# Reading the interface of a minibinder against a Cellulomonas YCII-related protein

The target was a YCII-related domain-containing protein from Cellulomonas, possibly just one domain of it. The site lay mainly on two helical stretches, where alanines and other nonpolar residues were bordered by charged ones.

Target: MTEYMVMLHRVDEHEEALPPEALARSWEAHLAFRAYCDAQGWSVRSQAALRPSRRSRSVRPSGDGFTVTDGPYAETAEQLGGFYLVTTDDLDALTDAVGPMLVNGGTVEIRPTVTYVDGRPVPEDPSLVGHAS

Starting 92-residue binder: ESFKERLKEAINKDLEKLEDLVYEEVKDEDDLREVLEAFKNRLSPRQKIYLAIVLAGAARDFYYEKHGKEYEEEEVSDYQYRFVKEAFKLLQ

The two are predicted to dock like this:
């Protein structure tokens, strides 16, 4: 079993312009995804929907201190809009399962997380490398 | 052409057409159970979830018919979740 971060990227302006029907369809798609994970015995440890990226704040090293910037971290059209932390032993099935959440467009990125025990990272299972990374 | 074949064609990429087919052909829970049993262990994860999105909408309609229009959002969502979970068990 490996934990993956399932990241949903979308254009903030497009998301904000969605009519109520499209928002309801998105809610139902996320509900169906959650129910599917449950039915497969895939643990969902955490999830969140994010406010628009213009409400982000970024902090970067600059000289002896830090620079603080409001607004999007990246200069890409798509910004992170939400995520799930899903534990599964079947990355191919997870990859197929995330597609329907894109009913209103966007992109899903799936990336394995590092597991920590007593504050130390546990080595990744070699049998899963090449599928997940 | 049969309902099953039309359903298979729609289930991959045409959510609106899939929704129309379900609402036209599925009249009650017995019809729904028959459809789900027919597709047991035949659908990919993507296909199952596309079908479940349509079923979540249908479940909301069933809830309204059964309980009227005064309800809590959490009650409807909880009913939809249980309905879809049961569907996934039948599709497994």
């Amino acid at each position: 079993m490996t934990e993956y971060m399932v990241m949903l990227h979308r254009v903030d302006e497009h998301e904000e312009a969605l009519p109520p029907e499209a928002l309801a369809r998105s809610w139902e798609a996320h509900l169906a995804f959650r129910a599917y994970c449950d039915a497969q015995g895939w643990s969902v440890r955490s999830q969140a929907a994010l406010r628009p990226s213009r409400r982000s704040r970024s902090v970067r090293p600059s000289g002896d201190g830090f620079t603080v910037t409001d607004g999007p971290y990246a200069e890409t059209a798509e910004q992170l809009g939400g995520f799930y932390l899903v534990t599964t032993d079947d990355l191919d099935a997870l990859t197929d399962a995330v597609g329907p959440m894109l009913v209103n467009g966007g992109t899903v990125e799936i990336r394995p997380t590092v597991t920590y025990v007593d504050g130390r990272p546990v080595p990744e299972d070699p049998s899963l490398v090449g599928h997940a990374s | 052409e049969s309902f099953k074949e039309r359903l298979k064609e729609a289930i991959n990429k045409d959510l609106e057409k899939l929704e129309d087919l379900v609402y036209e052909e599925v009249k009650d829970e017995d019809d729904l159970r028959e459809v789900l049993e027919a597709f047991k262990n035949r659908l990919s994860p993507r296909q199952k979830i596309y079908l479940a999105i349509v079923l979540a909408g249908a479940a909301r309609d069933f809830y309204y018919e059964k309980h009227g229009k005064e309800y809590e959002e959490e009650e409807v969502s909880d009913y939809q979740y249980r309905f879809v979970k049961e569907a996934f068990k039948l599709l497994q």

All structures and binding effects here were model predictions, and experiments might show otherwise. Each design was made from, and compared with, the best one so far, called the parent.

## 1. E19→Q and I49→M

Binder E19, in helix 2, formed a salt bridge with target R25, while I49, in helix 4, lay against target Y36, A97 and P100. The mutated design was a better predicted binder and became the parent.

Q19 hydrogen-bonded to R25, and M49 kept isoleucine's partners while also reaching target A32 and F33. Binder Q92 gained a hydrogen bond to the target's A39 backbone. Long, flexible methionine plausibly filled the space between the target helices better, though neither mutation was tested alone.

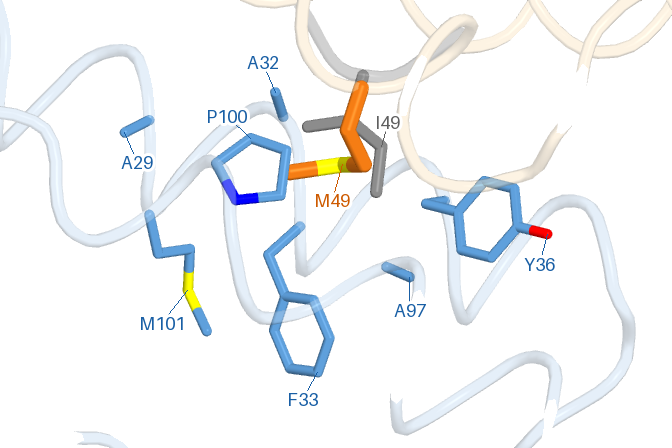
I49→M near target A32, F33, Y36, A97 and P100, with the old side chain gray, the new one orange and target residues blue. The close-ups each come from a single predicted structure, whose polar contacts are dashed; the description keeps to bonds found in a majority of the models.

## 2. S77→T

Binder S77, in helix 5, only grazed target L31. Threonine was predicted to be tolerated, without advantage, so the parent stayed. The contact remained marginal, suggesting that the extra methyl group found little to cover.

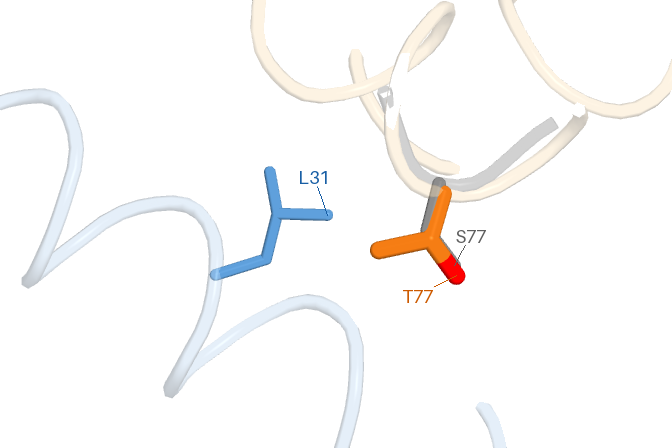
S77→T beside target L31.

## 3. P45→F and Y50→R

In binder helix 4, P45 sat against target A93, D96 and A97, and Y50 against P100. By the model, this design was far less likely to bind.

F45 traded A93 for Y36 and P100, and R50 had no lasting partner. Binder R46 lost its backbone hydrogen bond to D96 and its contact with P100, while M49 lost A97. A bulky ring may have pried this end of the helix away, but this pair alone could not assign blame.

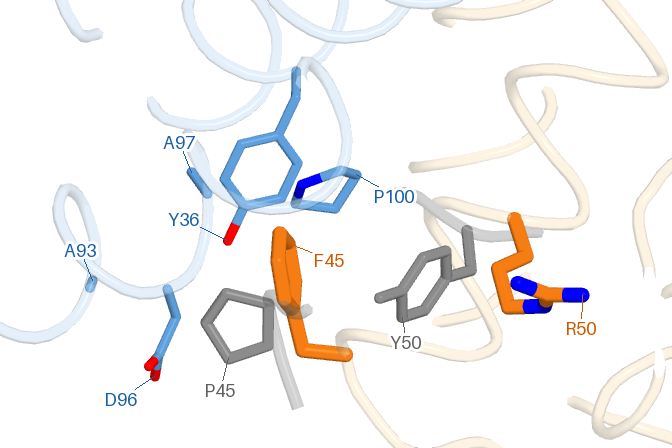
P45→F and Y50→R with target Y36, A93, D96, A97 and P100.

## 4. G57→A and E75→T

Binder G57, in helix 4, brushed target E28, and E75, in helix 5, had no consistent target contact. Predicted binding was essentially unchanged, and neither mutation was kept. Both positions stayed peripheral, which probably explained the indifference, although binder S77 now met target W27.

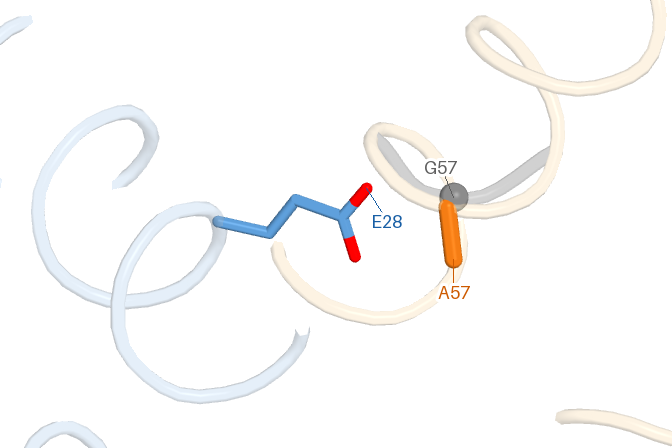
G57→A beside target E28.

## 5. A52→P

Binder A52, within helix 4, made a glancing contact with target A32. Proline was predicted to be severely damaging.

The binder settled differently, with P52 off the target. Q19 lost target R25 and P45 lost A93 and D96, despite new contacts around W27. Proline cannot donate a helical backbone hydrogen bond, so it likely distorted a main binding helix.

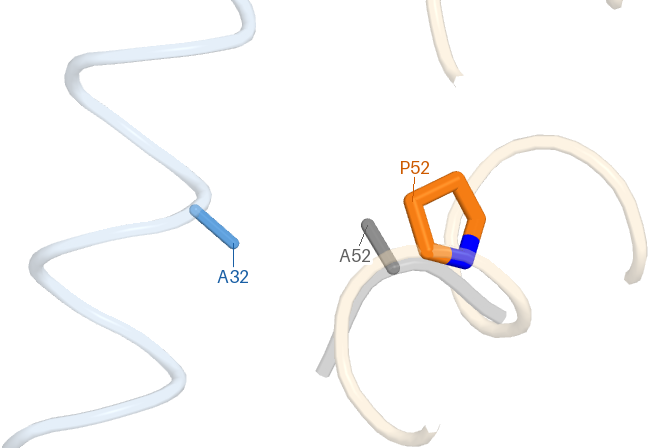
A52→P beside target A32.

## 6. M49→Y and Y50→M

Binder M49 nestled among target A32, F33, Y36, A97 and P100, and neighboring Y50 also touched P100. The result was a much poorer predicted binder.

The model could not place it reliably, leaving no new contacts to interpret. A rigid tyrosine may have been too wide for a space that accepted isoleucine and methionine, though Y50→M could have contributed.

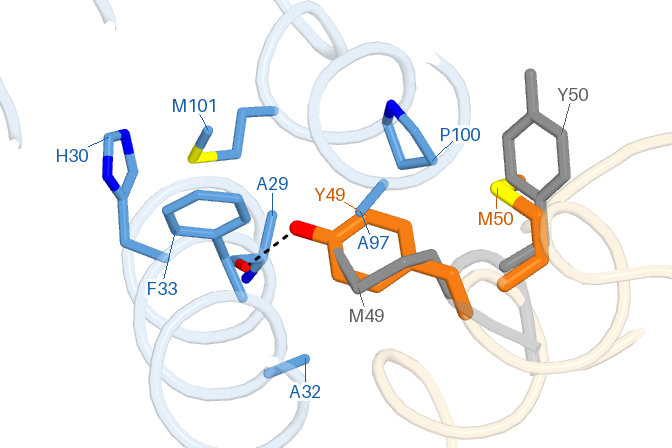
M49→Y and Y50→M among target residues including A32, F33, A97 and P100.

## 7. S44→K

Binder S44, in the loop before helix 4, only skimmed target D96. Lysine left the design about as likely to bind, by the model, and was not adopted. Despite its charge, K44 formed no salt bridge with D96, perhaps because it remained exposed to water.

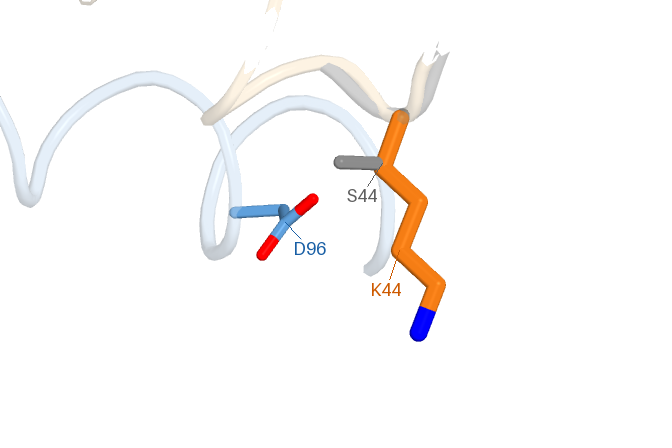
S44→K beside target D96.

## 8. H67→Y

Binder H67, far along helix 4, had no regular partner on the target. The swap was predicted to be tolerated, and the parent stayed. Tyrosine found no partner either, consistent with a position outside the interface.

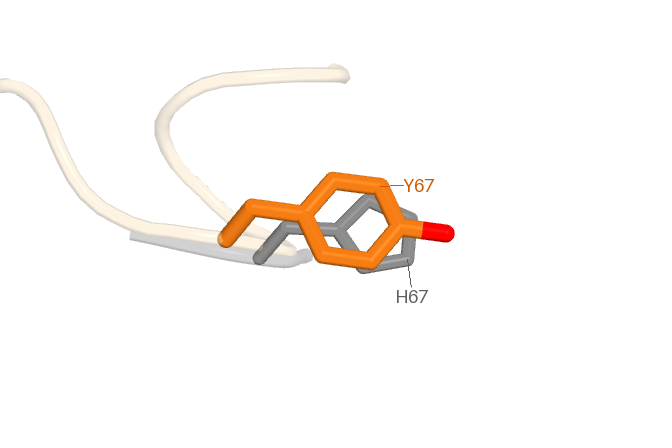
H67→Y, with no target residue close enough to be drawn.

## 9. Y50→L and K85→G

Binder Y50 rested on target P100, while K85, in helix 5, formed a salt bridge with target D38. This design was neither a better nor a poorer predicted binder, and was set aside.

L50 still covered P100, but G85 lost the bridge and merely brushed target A35. Unless the mutations offset each other, neither the aromatic ring nor that ion pair seemed essential.

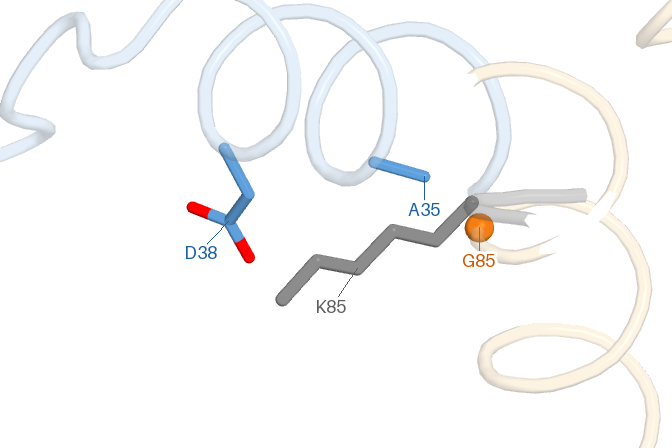
K85→G near target A35 and D38.

## 10. S44→D and Y50→E

Binder S44 lay at the fringe of target D96, and Y50 against P100. Together, the two acids were predicted to be highly damaging.

E50 still touched P100, but D44 had no stable contact. Binder R46 lost its backbone hydrogen bond to D96, and Q19 its bond to target R25. Repulsion from D96 was a reasonable explanation, with either acid or both responsible.

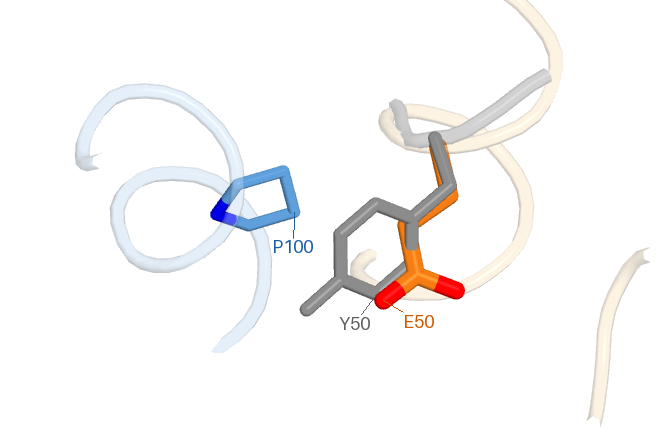
Y50→E beside target P100.

## 11. Y50→R

Binder Y50, which leaned on target P100, was now mutated alone. By the model, arginine made the design more likely to bind, and it became the parent.

R50 kept the P100 contact, while binder Q92 lost its hydrogen bond to target A39, so the contacts did not explain the gain. Arginine's hydrocarbon stem may have covered the proline while its charge complemented the acidic target. This also implicated P45→F, alone or in combination, in design 3.

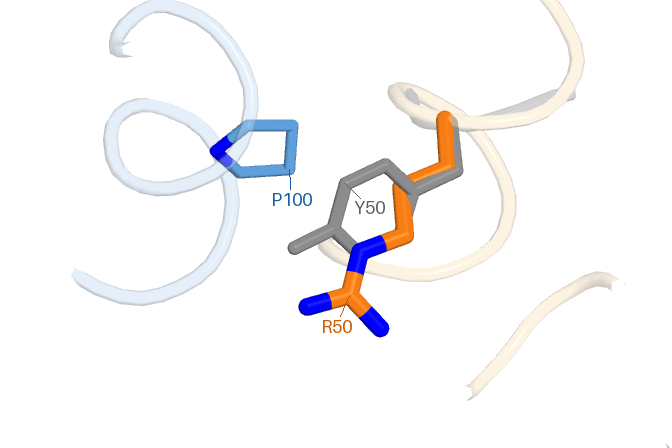
Y50→R beside target P100.

## 12. A56→I and Y81→H

Binder A56, in helix 4, touched target E28. Y81, in helix 5, lay across target L31, R34 and A35 and hydrogen-bonded to D38. A far poorer predicted binder resulted.

I56 spread onto L31 and A32, while H81 kept the D38 bond but lost L31 and R34. Binder V84 also lost L31, F88 lost A35, and Q19 lost R25. Crowding at 56, reduced coverage at 81, or both may have unseated helix 5.

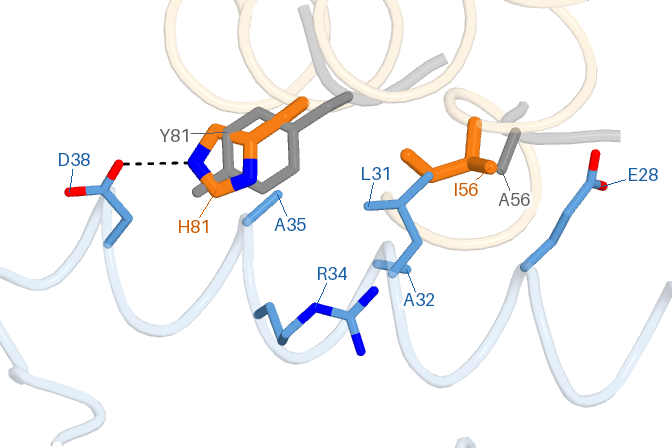
A56→I and Y81→H with target E28, L31, A32, R34, A35 and D38.

## 13. V84→F and F88→E

In binder helix 5, V84 covered target L31, A32 and A35, and F88 covered A35, Y36 and A39. The model rated this design much less likely to bind.

No trustworthy binding arrangement emerged. Phenylalanine might have overfilled valine's space, and glutamate would have put charge on a nonpolar patch; either could have sufficed.

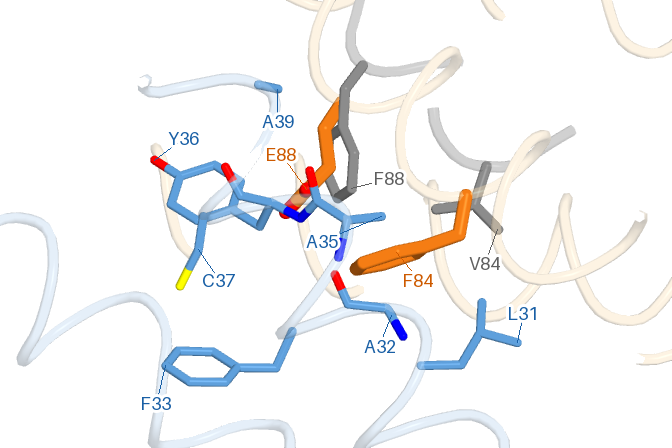
V84→F and F88→E, laid onto the parent's pose, near target L31, A32, A35, Y36 and A39.

## 14. Q92→A

The binder's terminal Q92 was only loosely in touch with target A39. Alanine was predicted to be tolerated but offered no gain, and was dropped. A92 made no persistent contact, suggesting that this end contributed little.

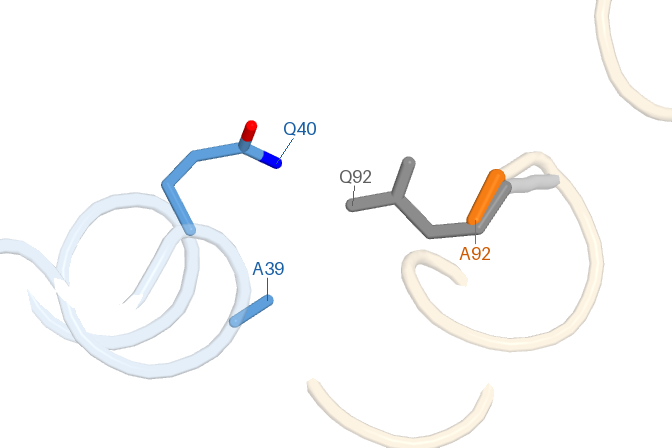
Q92→A near target A39 and Q40.

## 15. S44→R and P45→H

Binder S44 grazed target D96, and P45 fitted against A93, D96 and A97. The pair made a poorer predicted binder.

R44 stayed marginal. H45 kept proline's partners, reached target W42 and hydrogen-bonded to Y36 and, through backbone, to D96. However, binder Q19 lost target R25, and Y81 and V84 lost L31. Since lysine at 44 had been tolerated, the likelier cause was the larger residue at 45 tilting the binder.

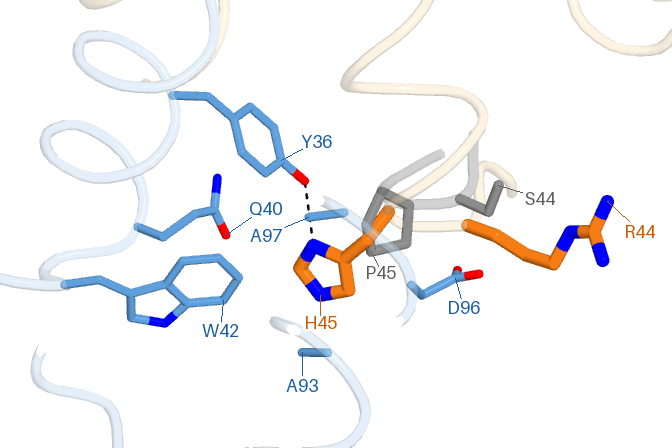
S44→R and P45→H with target Y36, W42, A93, D96 and A97.

## 16. A52→P

Binder A52 still lightly touched target A32, now in the parent carrying R50. Proline again left the design far less likely to bind, by the model.

The binder moved, P52 had no firm contact, Q19 lost target R25, and P45 lost A93 and D96. The repeated pattern supported helix distortion as the cause.

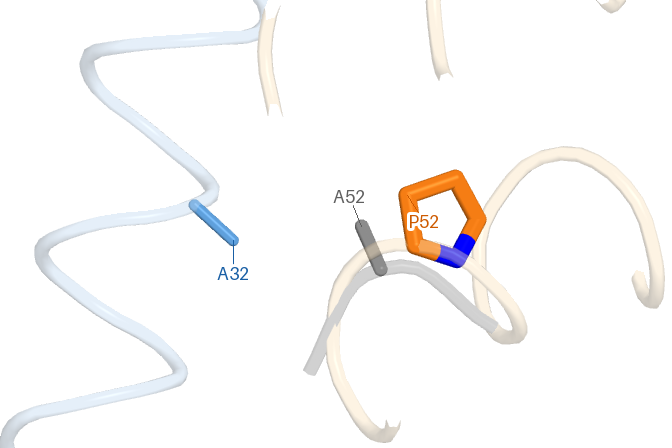
A52→P beside target A32.

## 17. G57→Y and Q80→L

Binder G57 lay just within reach of target E28, and Q80, in helix 5, rested on target L31. These mutations were predicted to be strongly damaging.

Yet Y57 engaged R25 and E28, and L80 added W27 while keeping L31. The contacts did not explain the loss, though a large ring at 57 may have fitted awkwardly or the polar glutamine at 80 may have mattered.

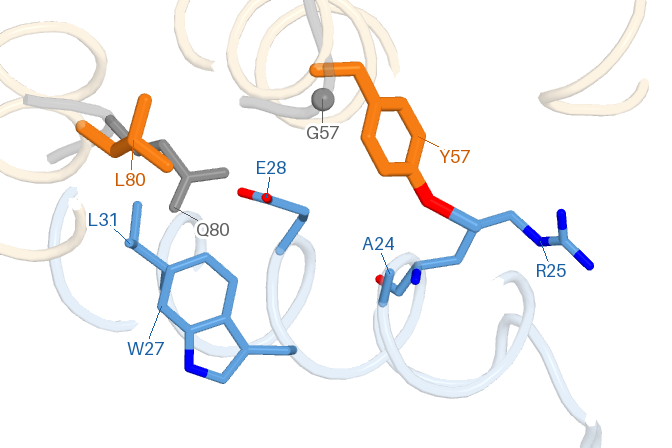
G57→Y and Q80→L with target R25, W27, E28 and L31.

## 18. A52→G and G57→A

In binder helix 4, A52 and G57 made faint contacts with target A32 and E28, respectively. The combination was predicted to be advantageous and became the parent.

Both positions still touched only lightly, but their surroundings changed. Binder E16 gained a salt bridge with target R25, K48 met Y36 and I53 met E28, while Y81 lost L31. Glycine may have let the helix settle closer, with alanine restoring some helical stability. G57→A had appeared neutral in design 4, but neither mutation was isolated.

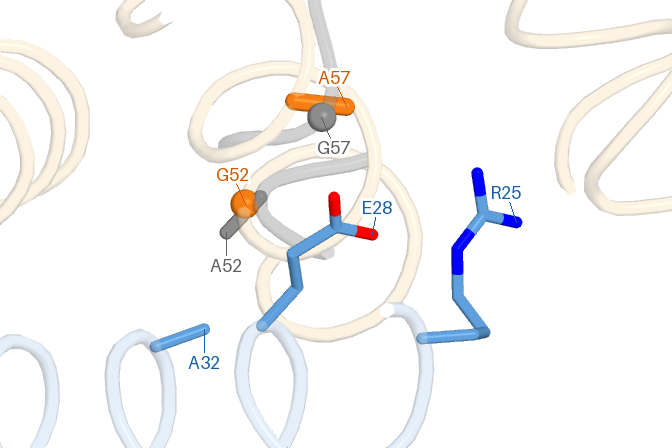
A52→G and G57→A with target R25, E28 and A32.

## 19. A57→H and F88→M

Binder A57 skirted target R25 and E28, while F88 spanned A32, A35 and Y36. Predicted binding hardly moved, so the parent stayed.

H57 hydrogen-bonded to E28, whereas M88 retained only Y36. A polar gain may have balanced lost nonpolar coverage, or both effects were small.

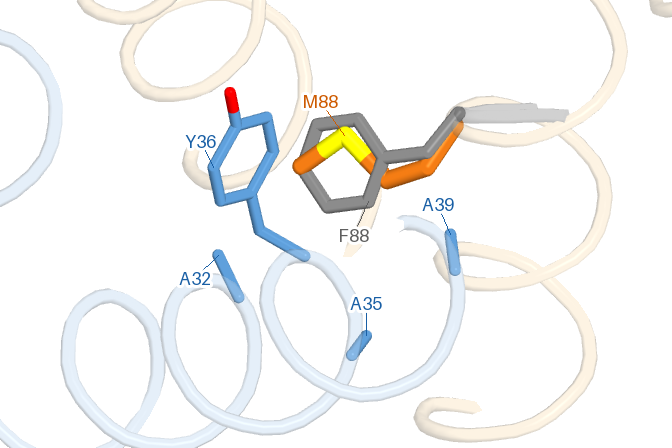
F88→M near target A32, A35, Y36 and A39.

## What the predictions favored

Design 18 was the best overall, carrying E19→Q, I49→M, Y50→R, A52→G and G57→A. It was a far better predicted binder than the start, with a confidently modelled interface.

Final binder: ESFKERLKEAINKDLEKLQDLVYEEVKDEDDLREVLEAFKNRLSPRQKMRLGIVLAAAARDFYYEKHGKEYEEEEVSDYQYRFVKEAFKLLQ

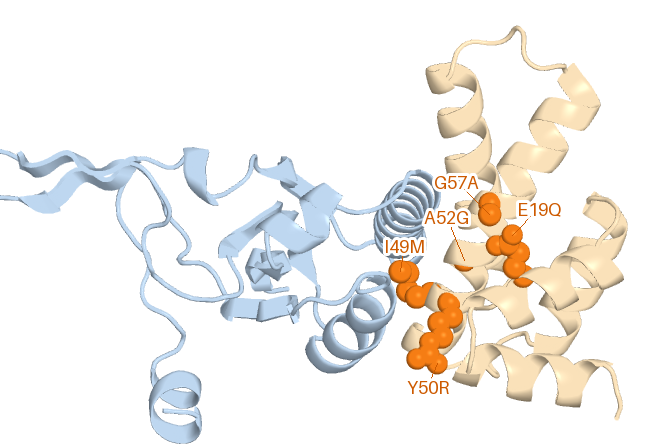
The final complex, with the target pale blue, the binder pale orange and side chains differing from the start as orange spheres.

The predictions favored a close nonpolar fit from binder helices 4 and 5. In helix 4, that meant compact proline at 45, flexible methionine at 49 between the target helices, arginine at 50 over target P100, and small residues at 52 and 56. In helix 5, Y81, V84 and a hydrophobic residue at 88 covered the target surface from L31 to Y36.

Polar partners lined the edges: binder E16 and Q19 met target R25, R46 met D96, and Y81 and the apparently dispensable K85 met D38. Binder positions 67, 75, 77 and 92 seemed permissive.

The clearest thing to avoid was proline at binder position 52. From paired mutations, and so less certainly, the predictions also disfavored rings at 45 and 49, extra bulk at 56 and 84, and acids at 44, 50 and 88. Added contacts alone did not reliably make a better predicted binder.